The target is Glycosyl transferase 64 domain-containing protein, from Bilateria.

Target sequence, possibly a single domain: MIACVYTSRVWRESRDQIVGFPGRFHAWDSTHQAWLYNSNYSCELSMVLTGAAFFHKYYGYLYSYVMPRAIRDLVDEYTNCEDIAMNFLVSHITRKPPIKVTSRWTFRCPGCPQALSHDESHFRERHKCINFFVRVYGYMPLVYTQFRADSVLFKTRLPHDKTKCFKFI

Starting minibinder sequence: GYTPEEEREIDEELEDDLEMVKMMIRRLRRGPMNPEIKREFLRELYRKRDEIEEELRRNRARRAQ

Modelled complex:
């Protein structure tokens, strides 16, 4: 409850951005010349998962009716990557990163889906999604940030250096 | 019918939606993207902008009477 209310309040102040938790990022794999989806600990993020996210309803409209069908077809085929696709869409339009919110160590959101155990096929699909979406858009729309909104200490801004950044999740 | 407070809330939501659509249009016009896909996004956003503006005009005209 508290995390959902706080996320909504942060979103009211930045209605053009997607606001949520947890954060994820994309990385370049120079060996394979491809993008990777990354959920490891990092001060950097470029995406938020959409299970507990707020974004303007017109992004939902654009996703459903205007975004190239090839993107939706892949998401439907994998039953995966819809959150990545939404982050691509919002960052493409805004040229801004998402806003990650943080709260106390334990927080729950009634009605939010519980994260499932991940398997390797799930992550491989996400890597493929990122690279496919880049081909469709013709560039990489995702934008990195270290900024977070803290539910207890909203005054906390970017970490001063990476070794001291706050733990994700 | 709606109360005066409910009517104000409806118009405020429409005005917020209009500002969002206008922002989307401005940023898409200047951005990189496949020109054909860009044109499709803009066409739909212009249509939505026009719908919201028309609804606001109708609401204002109704209240002025």
């Amino acid at each position: 409850m508290i995390a959902c209310v706080y996320t909504s309040r942060v979103w009211r102040e930045s209605r053009d951005q997607i606001v949520g938790f947890p954060g994820r990022f994309h990385a370049w794999d120079s060996t394979h010349q491809a993008w990777l989806y990354n959920s490891n600990y990092s001060c950097e993020l470029s995406m938020v998962l959409t299970g507990a996210a707020f974004f303007h309803k017109y992004y939902g409209y654009l996703y459903s009716y205007v975004m190239p069908r090839a993107i939706r077809d892949l998401v439907d085929e994998y039953t995966n990557c819809e959150d990545i696709a939404m982050n691509f869409l919002v960052s493409h339009i805004t040229r801004k990163p998402p806003i990650k919110v943080t709260s106390r160590w334990t927080f729950r959101c009634p009605g939010c889906p519980q994260a499932l155990s991940h398997d390797e096929s799930h992550f491989r699909e996400r890597h493929k999604c990122i690279n496919f979406f880049v081909r469709v858009y013709g560039y990489m729309p995702l934008v990195y940030t270290q900024f977070r909104a803290d539910s207890v200490l909203f005054k906390t801004r970017l970490p001063h250096d990476k070794t001291k950044c706050f733990k994700f999740i | 019918g709606y109360t005066p407070e409910e009517e104000r809330e409806i118009d405020e939501e429409l005005e917020d939606d209009l500002e969002m659509v206008k922002m989307m249009i401005r940023r898409l016009r200047r951005g990189p993207m496949n020109p054909e896909i860009k044109r499709e996004f803009l066409r739909e956003l212009y249509r939505k902008r026009d719908e919201i503006e028309e609804e606001l005009r109708r609401n204002r005209a109704r209240r002025a009477q």

Every structure and binding effect described here is inferred by computation, and none has been measured.

Per the model, the first round, p.Asp17Ala/p.Gly31Thr/p.Arg47Glu, probably impairs recognition of the target. In the starting binder, Asp17 on helix 1 forms a salt bridge with target Lys57, hydrogen-bonds to His56 and rests against Tyr58. Binder Arg47 on helix 2 hydrogen-bonds to target Tyr61, while the binder's loop residue Gly31 only grazes target Arg95. The variant cannot be placed reliably, so the loss of these polar contacts is only a plausible cause. The starting design remains the running best.

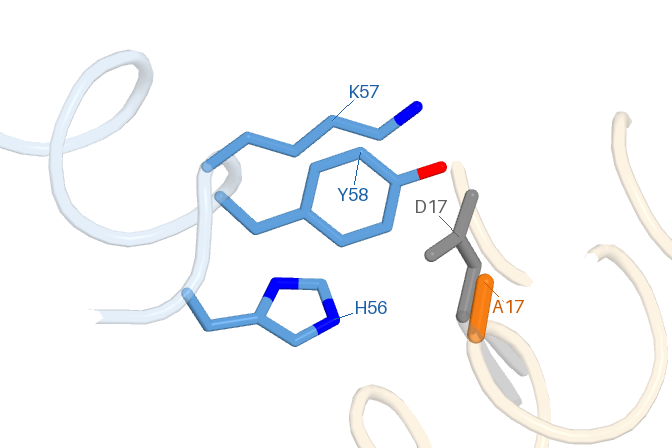
The p.Asp17Ala swap beside target His56, Lys57 and Tyr58, with the old side chain gray, the new one orange and target residues blue. Throughout, dashed lines are the polar contacts of just the one model drawn; the text goes by what most predictions agree on, which may be fewer bonds.

Round 2 evaluates p.Met24Tyr/p.Arg27Glu, and this binder is predicted to bind more weakly than the running best. On binder helix 1, Met24 nestles against target Tyr58, Tyr59 and Ile93, and Arg27 pairs with target Asp16. Again, no dependable arrangement emerges. A rigid ring may fit poorly where flexible methionine sits, and glutamate may repel the target's aspartate.

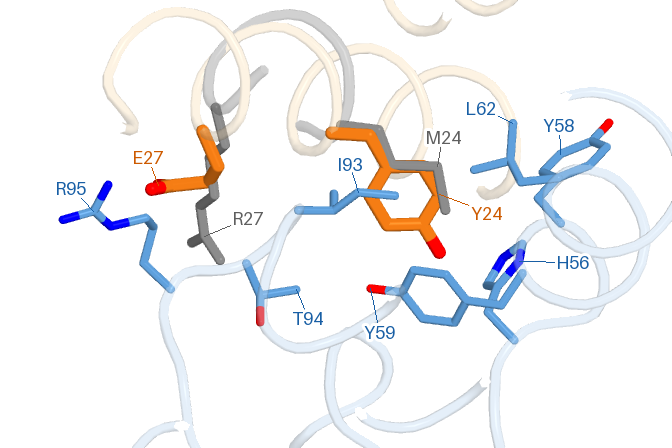
The p.Met24Tyr/p.Arg27Glu swaps near target Tyr58, Tyr59, Ile93 and Thr94.

Looking at p.Thr3Ser/p.Val21Ala/p.Phe41Tyr in round 3, the computed binding verdict is neutral. Binder position 3 has no lasting contact either way, and position 21 still touches target Tyr58. On helix 2, Tyr41 keeps phenylalanine's contacts with target Val66, Met67, Pro68 and Leu89, adds Leu62 and His92, and hydrogen-bonds to Tyr137. The smaller Ala21 may offset these additions. None of the swaps is kept.

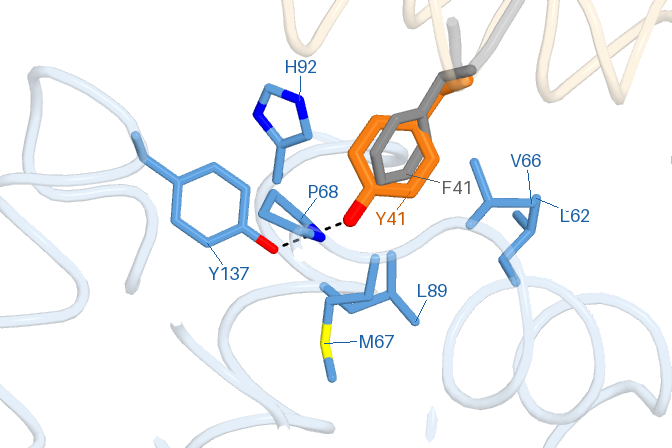
The p.Phe41Tyr swap among target Leu62, Val66, Leu89, His92 and Tyr137.

Per the model, p.Met20Phe/p.Met33Ala/p.Phe41Tyr in round 4 probably enhances recognition greatly. On helix 1, binder Met20 lies against target Arg15, Asp16 and His56; phenylalanine trades Arg15 for Tyr58 and Tyr59, natural neighbours for an aromatic ring. In the binder's loop, Ala33 meets target Tyr139, where methionine met His92 and Tyr137. Binder Tyr41 again hydrogen-bonds to target Tyr137, while binder Asp16 loses its salt bridge to target Arg15. Since Tyr41 also appears in the neutral round 3, the other swaps may matter more, but none is isolated. All three enter the running best.

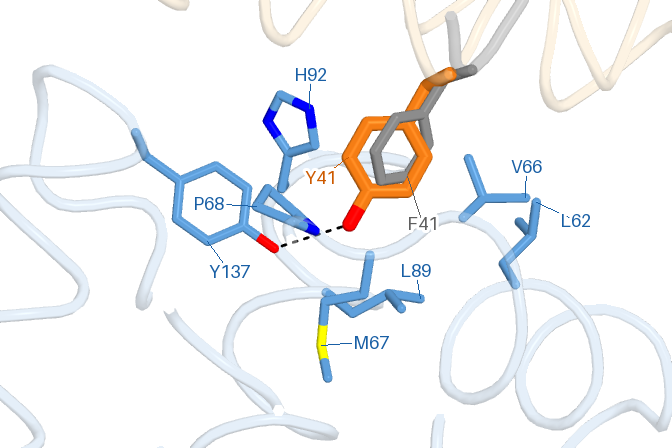
The p.Phe41Tyr swap with target Leu62, Pro68, His92 and Tyr137.

Round 5 evaluates p.Tyr41Gln/p.Arg47Gln, which is expected to bind more weakly than the running best. Binder Gln41 hydrogen-bonds to target His92 and the Val66 backbone, but gives up the ring's packing against Leu62, Pro68 and Leu89 and its bond to Tyr137. Binder Gln47 lets go of target Tyr61. New hydrogen bonds apparently do not make up for leaving a largely hydrophobic patch less well covered.

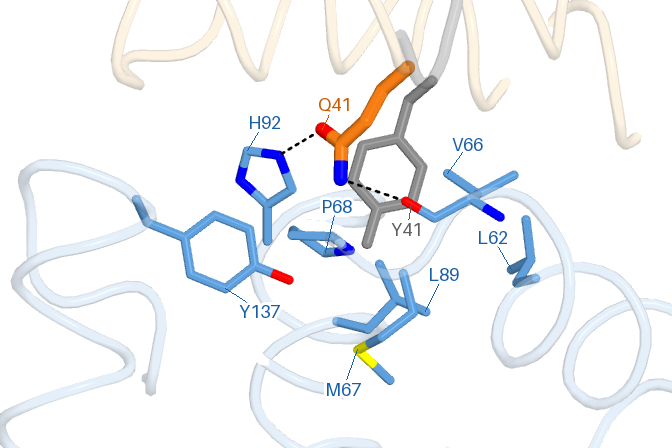
The p.Tyr41Gln swap among target Val66, Pro68, Leu89, His92 and Tyr137.

For p.Val21Ile/p.Ala33Val in round 6, the modelled binding verdict is unfavorable. Binder Ile21 touches target Tyr58 as valine does, but binder Asp17 loses its hydrogen bond to that ring and Met24 its packing there. In the binder's loop, Val33 leaves target Tyr139, and Asn34 loses its backbone hydrogen bond to target Tyr137. Extra bulk at either site may displace the neighbours.

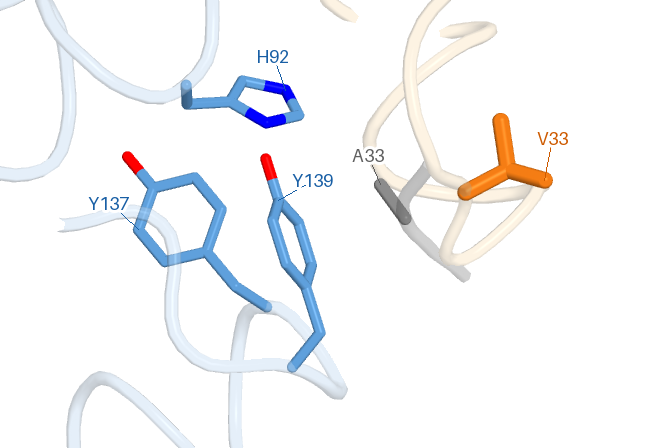
The p.Ala33Val swap near target His92, Tyr137 and Tyr139.

According to the model, p.Phe20Ser/p.Ala33Val in round 7 probably impairs recognition severely. Binder Ser20 touches and hydrogen-bonds to target His56, but lacks phenylalanine's reach to Asp16, Tyr58 and Tyr59. The binder's loop suffers the same losses as in round 6. Because both rounds share Val33, the steeper fall suggests that the ring at position 20 matters.

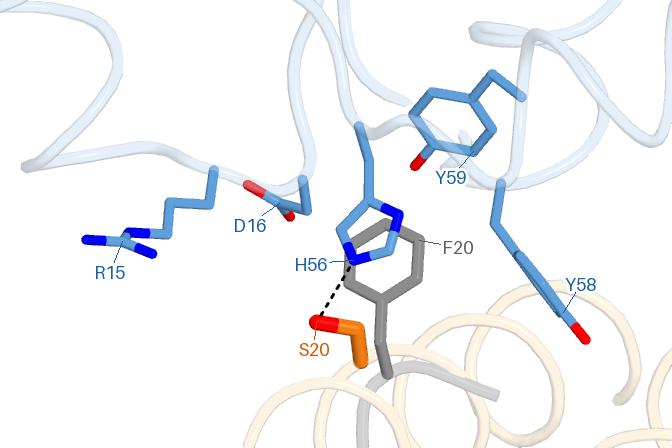
The p.Phe20Ser swap beside target Asp16, His56, Tyr58 and Tyr59.

Round 8 evaluates p.Pro32Leu/p.Tyr41Lys/p.Glu44Phe, and this binder is predicted to bind far more weakly than the running best. Binder position 32 stays against target Tyr139. Binder Lys41 still reaches target Leu62, Leu89 and His92, but loses Val66, Pro68 and the bond to Tyr137. On helix 2, Phe44 trades glutamate's hydrogen bond to target Tyr61 for added contact with Leu62 and Tyr65. Placing a charge among leucines is a likely cost, though the swaps are not tested separately.

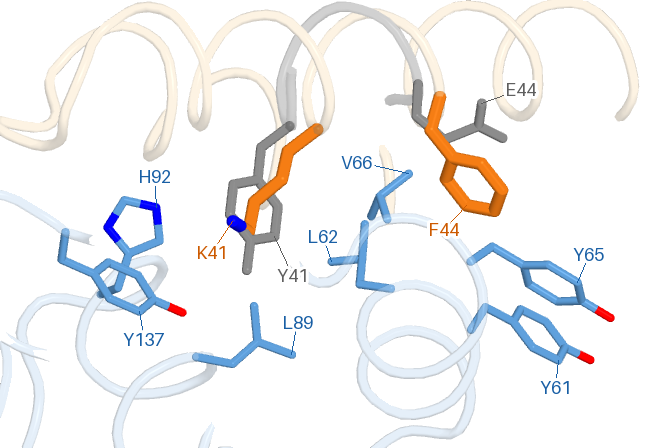
The p.Tyr41Lys/p.Glu44Phe swaps with target Tyr61, Leu62, Tyr65, Val66 and Leu89.

Looking at p.Gly31Ser/p.Asn34Lys in round 9, the predicted binding verdict is favorable. In the binder's loop, Ser31 hydrogen-bonds to target His92, where glycine has no stable partner. Binder Lys34 keeps asparagine's backbone bond to target Tyr137, lies along Tyr137 and Gly138, and bonds to the Arg135 backbone. Together they plausibly fasten the loop more firmly, with lysine's charge suiting the end of a target helix. Both join the running best.

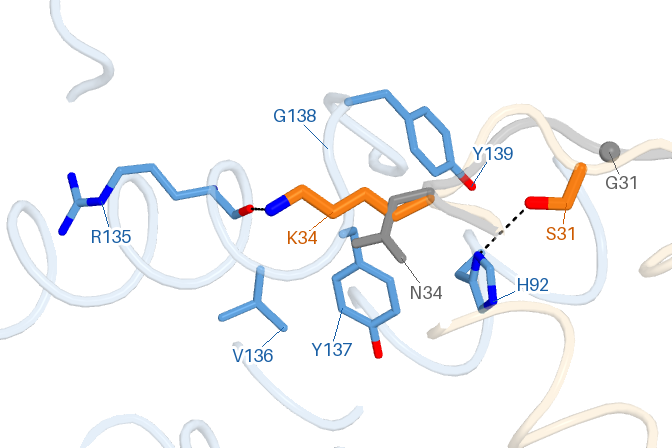
The p.Gly31Ser/p.Asn34Lys swaps near target His92, Arg135, Tyr137 and Gly138.

Per the model, p.Met23Trp/p.Glu40Leu/p.Glu44Gly in round 10 probably enhances recognition. On helix 1, binder Met23 only skims the surface, whereas tryptophan covers target Asp16 and Thr94. On helix 2, Leu40 replaces a scarcely engaged glutamate and settles on target Val66 and Pro68, a good hydrophobic match. Binder position 44 still hydrogen-bonds to target Tyr61, through glycine's backbone. The new packing seems to outweigh the losses, which include binder Arg27's salt bridge to target Asp16 and binder Phe20's contact with target Tyr58. All three swaps are carried forward.

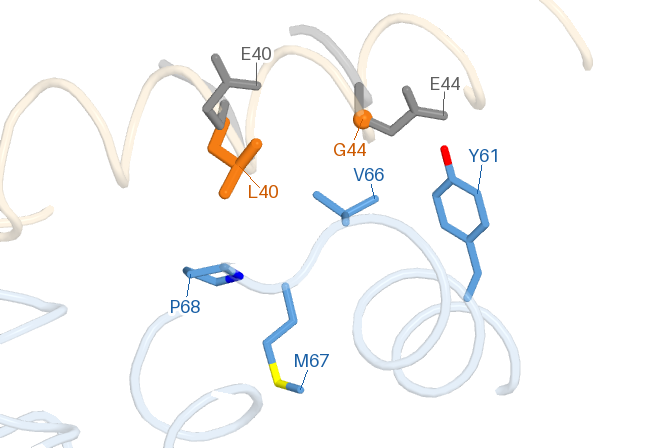
The p.Glu40Leu/p.Glu44Gly swaps beside target Tyr61, Val66, Met67 and Pro68.

Round 11 evaluates p.Glu36Trp/p.Ile52Leu, computed to bind about as strongly as the running best. On binder helix 2, Trp36 reaches target Pro68 and Val136, where glutamate makes no regular contact, and Leu52 meets target Tyr58 as isoleucine does. The contacts do not explain why the added packing brings no gain, and neither swap is kept.

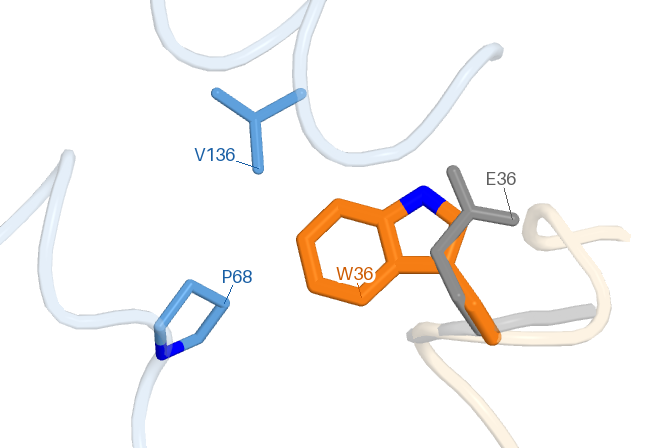
The p.Glu36Trp swap with target Pro68 and Val136.

For p.Arg27Ile/p.Ile37Leu in round 12, the predicted binding verdict is strongly unfavorable. Binder Arg27 hydrogen-bonds to the backbone of target Thr94; isoleucine's side chain cannot, and merely brushes target Ile93. On helix 2, Leu37 retains target Pro68 and Tyr137 but loses Val136. Either the missing polar anchor or the altered branching could contribute.

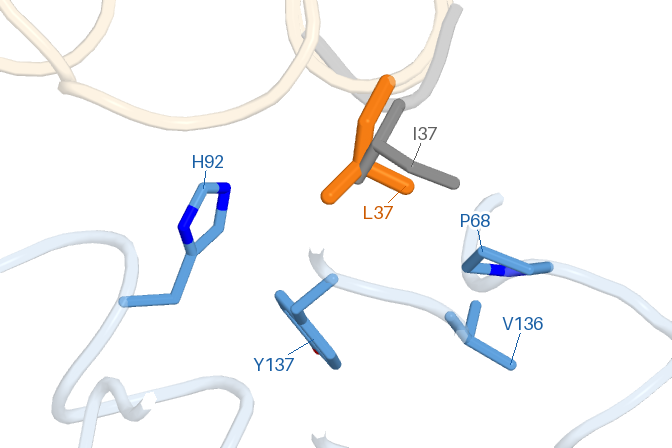
The p.Ile37Leu swap among target Pro68, His92, Val136 and Tyr137.

Per the model, p.Lys34Met/p.Arg47Trp in round 13 probably leaves recognition intact. Binder Met34 loses the bond to target Arg135, but preserves the backbone bond to Tyr137 and the packing along Tyr137 and Gly138. Binder Trp47 leans on target Tyr61, which arginine now scarcely reaches. Length may matter more than charge at position 34, or the two swaps may cancel. The running best is unchanged.

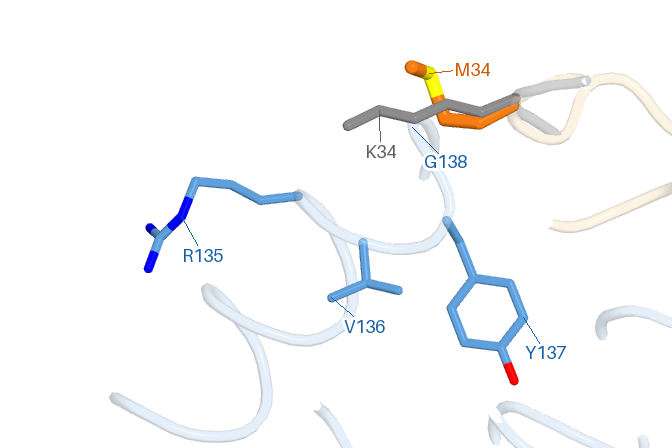
The p.Lys34Met swap beside target Arg135, Val136, Tyr137 and Gly138.

Round 14 evaluates p.Met24Phe/p.Arg47Gln/p.Lys48Arg, and this binder is expected to bind far more weakly than the running best. Binder Phe24 keeps target Tyr59 and Ile93 but exchanges Tyr58 for Leu62, which binder Tyr41 no longer touches. On helix 2, Arg48 gains a hydrogen bond to target Tyr58, while binder positions 44, 47 and 48 all part from target Tyr61. Taken with round 2, this suggests that a ring at position 24 crowds the interface, although other swaps accompany it both times.

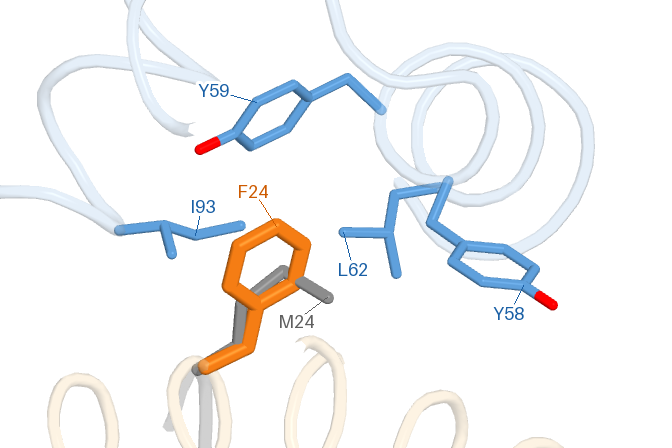
The p.Met24Phe swap among target Tyr58, Tyr59, Leu62 and Ile93.

Looking at p.Asp17Ala/p.Phe20Met/p.Leu40Glu in round 15, the computed binding verdict is unfavorable. Target Lys57 loses its salt bridges to binder Asp17 and Glu13, and Ala17 touches target Tyr58 without aspartate's hydrogen bond. Binder Met20 trades target Tyr59 for Arg15, and binder Glu40 hardly meets target Val66 and Pro68. Weaker charge pairing and poorer packing may both play a part.

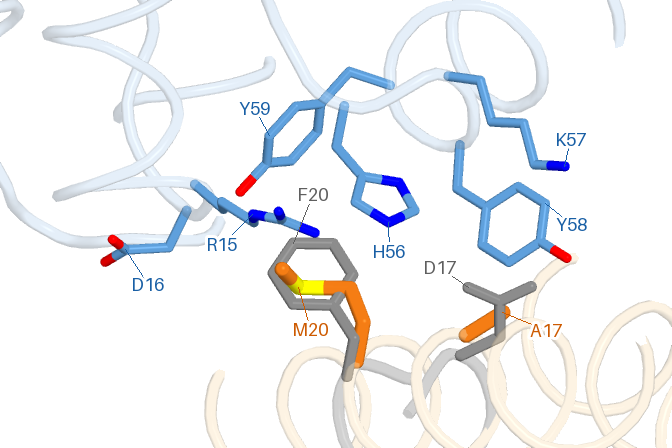
The p.Asp17Ala/p.Phe20Met swaps near target Arg15, His56, Lys57, Tyr58 and Tyr59.

According to the model, p.Arg30His/p.Glu36Trp in round 16 probably leaves recognition intact. At the end of binder helix 1, His30 loses the backbone hydrogen bond that Arg30 makes to target Arg95. Binder Trp36 again covers target Pro68 and Val136, but binder Ile37 comes off Pro68, so tryptophan may partly just replace an existing contact. The swaps are not retained.

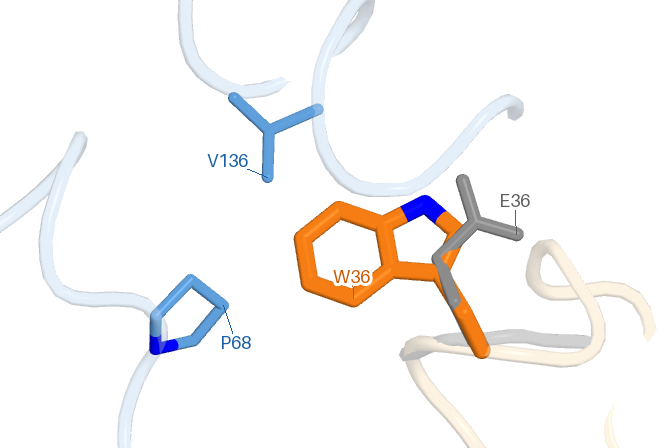
The p.Glu36Trp swap next to target Pro68 and Val136.

Round 17 evaluates p.Arg30His/p.Pro32Lys/p.Ile37Val, predicted to bind about as strongly as the running best, which stays in place. Binder His30 disengages from target Arg95, and Lys32 takes over proline's contact with target Tyr139. Binder Val37 keeps target Pro68, Val136 and Tyr137. Valine shares isoleucine's branch next to the backbone, which may explain why it holds Val136 where leucine does not.

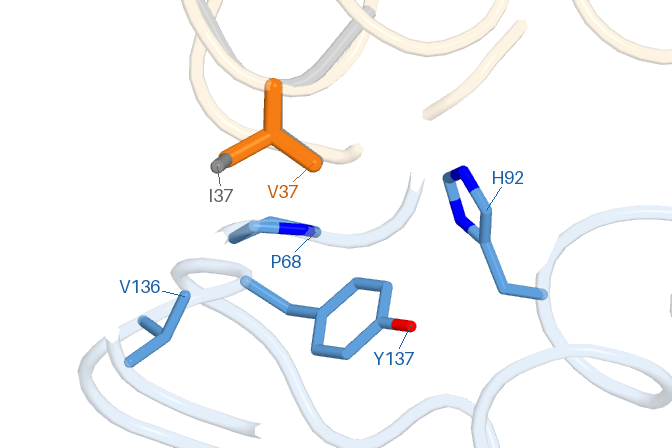
The p.Ile37Val swap among target Pro68, His92, Val136 and Tyr137.

The best design overall comes from round 10 and carries p.Met20Phe/p.Met23Trp/p.Gly31Ser/p.Met33Ala/p.Asn34Lys/p.Glu40Leu/p.Phe41Tyr/p.Glu44Gly. Its interface is confidently modelled, and it is predicted to bind far better than the start.

Final sequence: GYTPEEEREIDEELEDDLEFVKWMIRRLRRSPAKPEIKRLYLRGLYRKRDEIEEELRRNRARRAQ

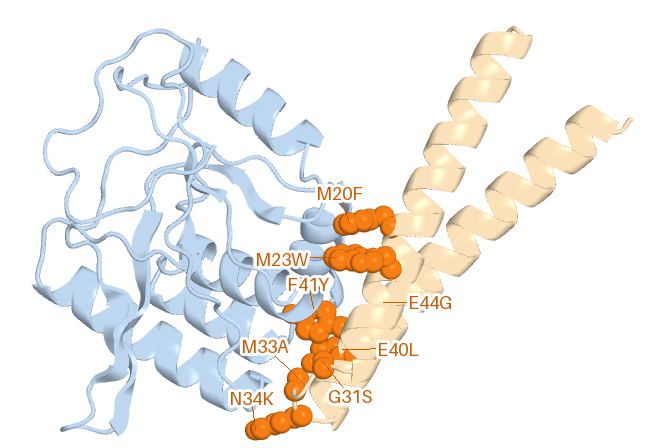
The whole final complex, with the target pale blue, the binder pale orange and side chains that differ from the start as orange spheres.

Because the swaps come in groups, the needs of any single position remain inferences. On binder helix 1, the predictions favor acidic residues at 13 and 17 facing target Lys57, phenylalanine at 20 against target His56 and Tyr59, and tryptophan at 23 over target Asp16 and Thr94. They also favor flexible methionine at 24, and arginine at 27 to reach the target's backbone. In the binder's loop, they favor small alanine at 33 and a long side chain at 34 along target Tyr137 and Gly138. Binder Ser31 may help, although its hydrogen bond comes and goes between models.

On binder helix 2, the predictions favor isoleucine or valine at 37, leucine at 40 and tyrosine at 41. Together these cover the hydrophobic surface formed by target Leu62, Val66, Pro68, Leu89 and Val136, with a hydrogen bond to Tyr137. The changes to avoid, as computed, are rings at binder position 24, valine at 33, removal of Asp17 or Arg27, and polar or charged replacements for the packing side chains at 20, 40 and 41, even when they bring new hydrogen bonds.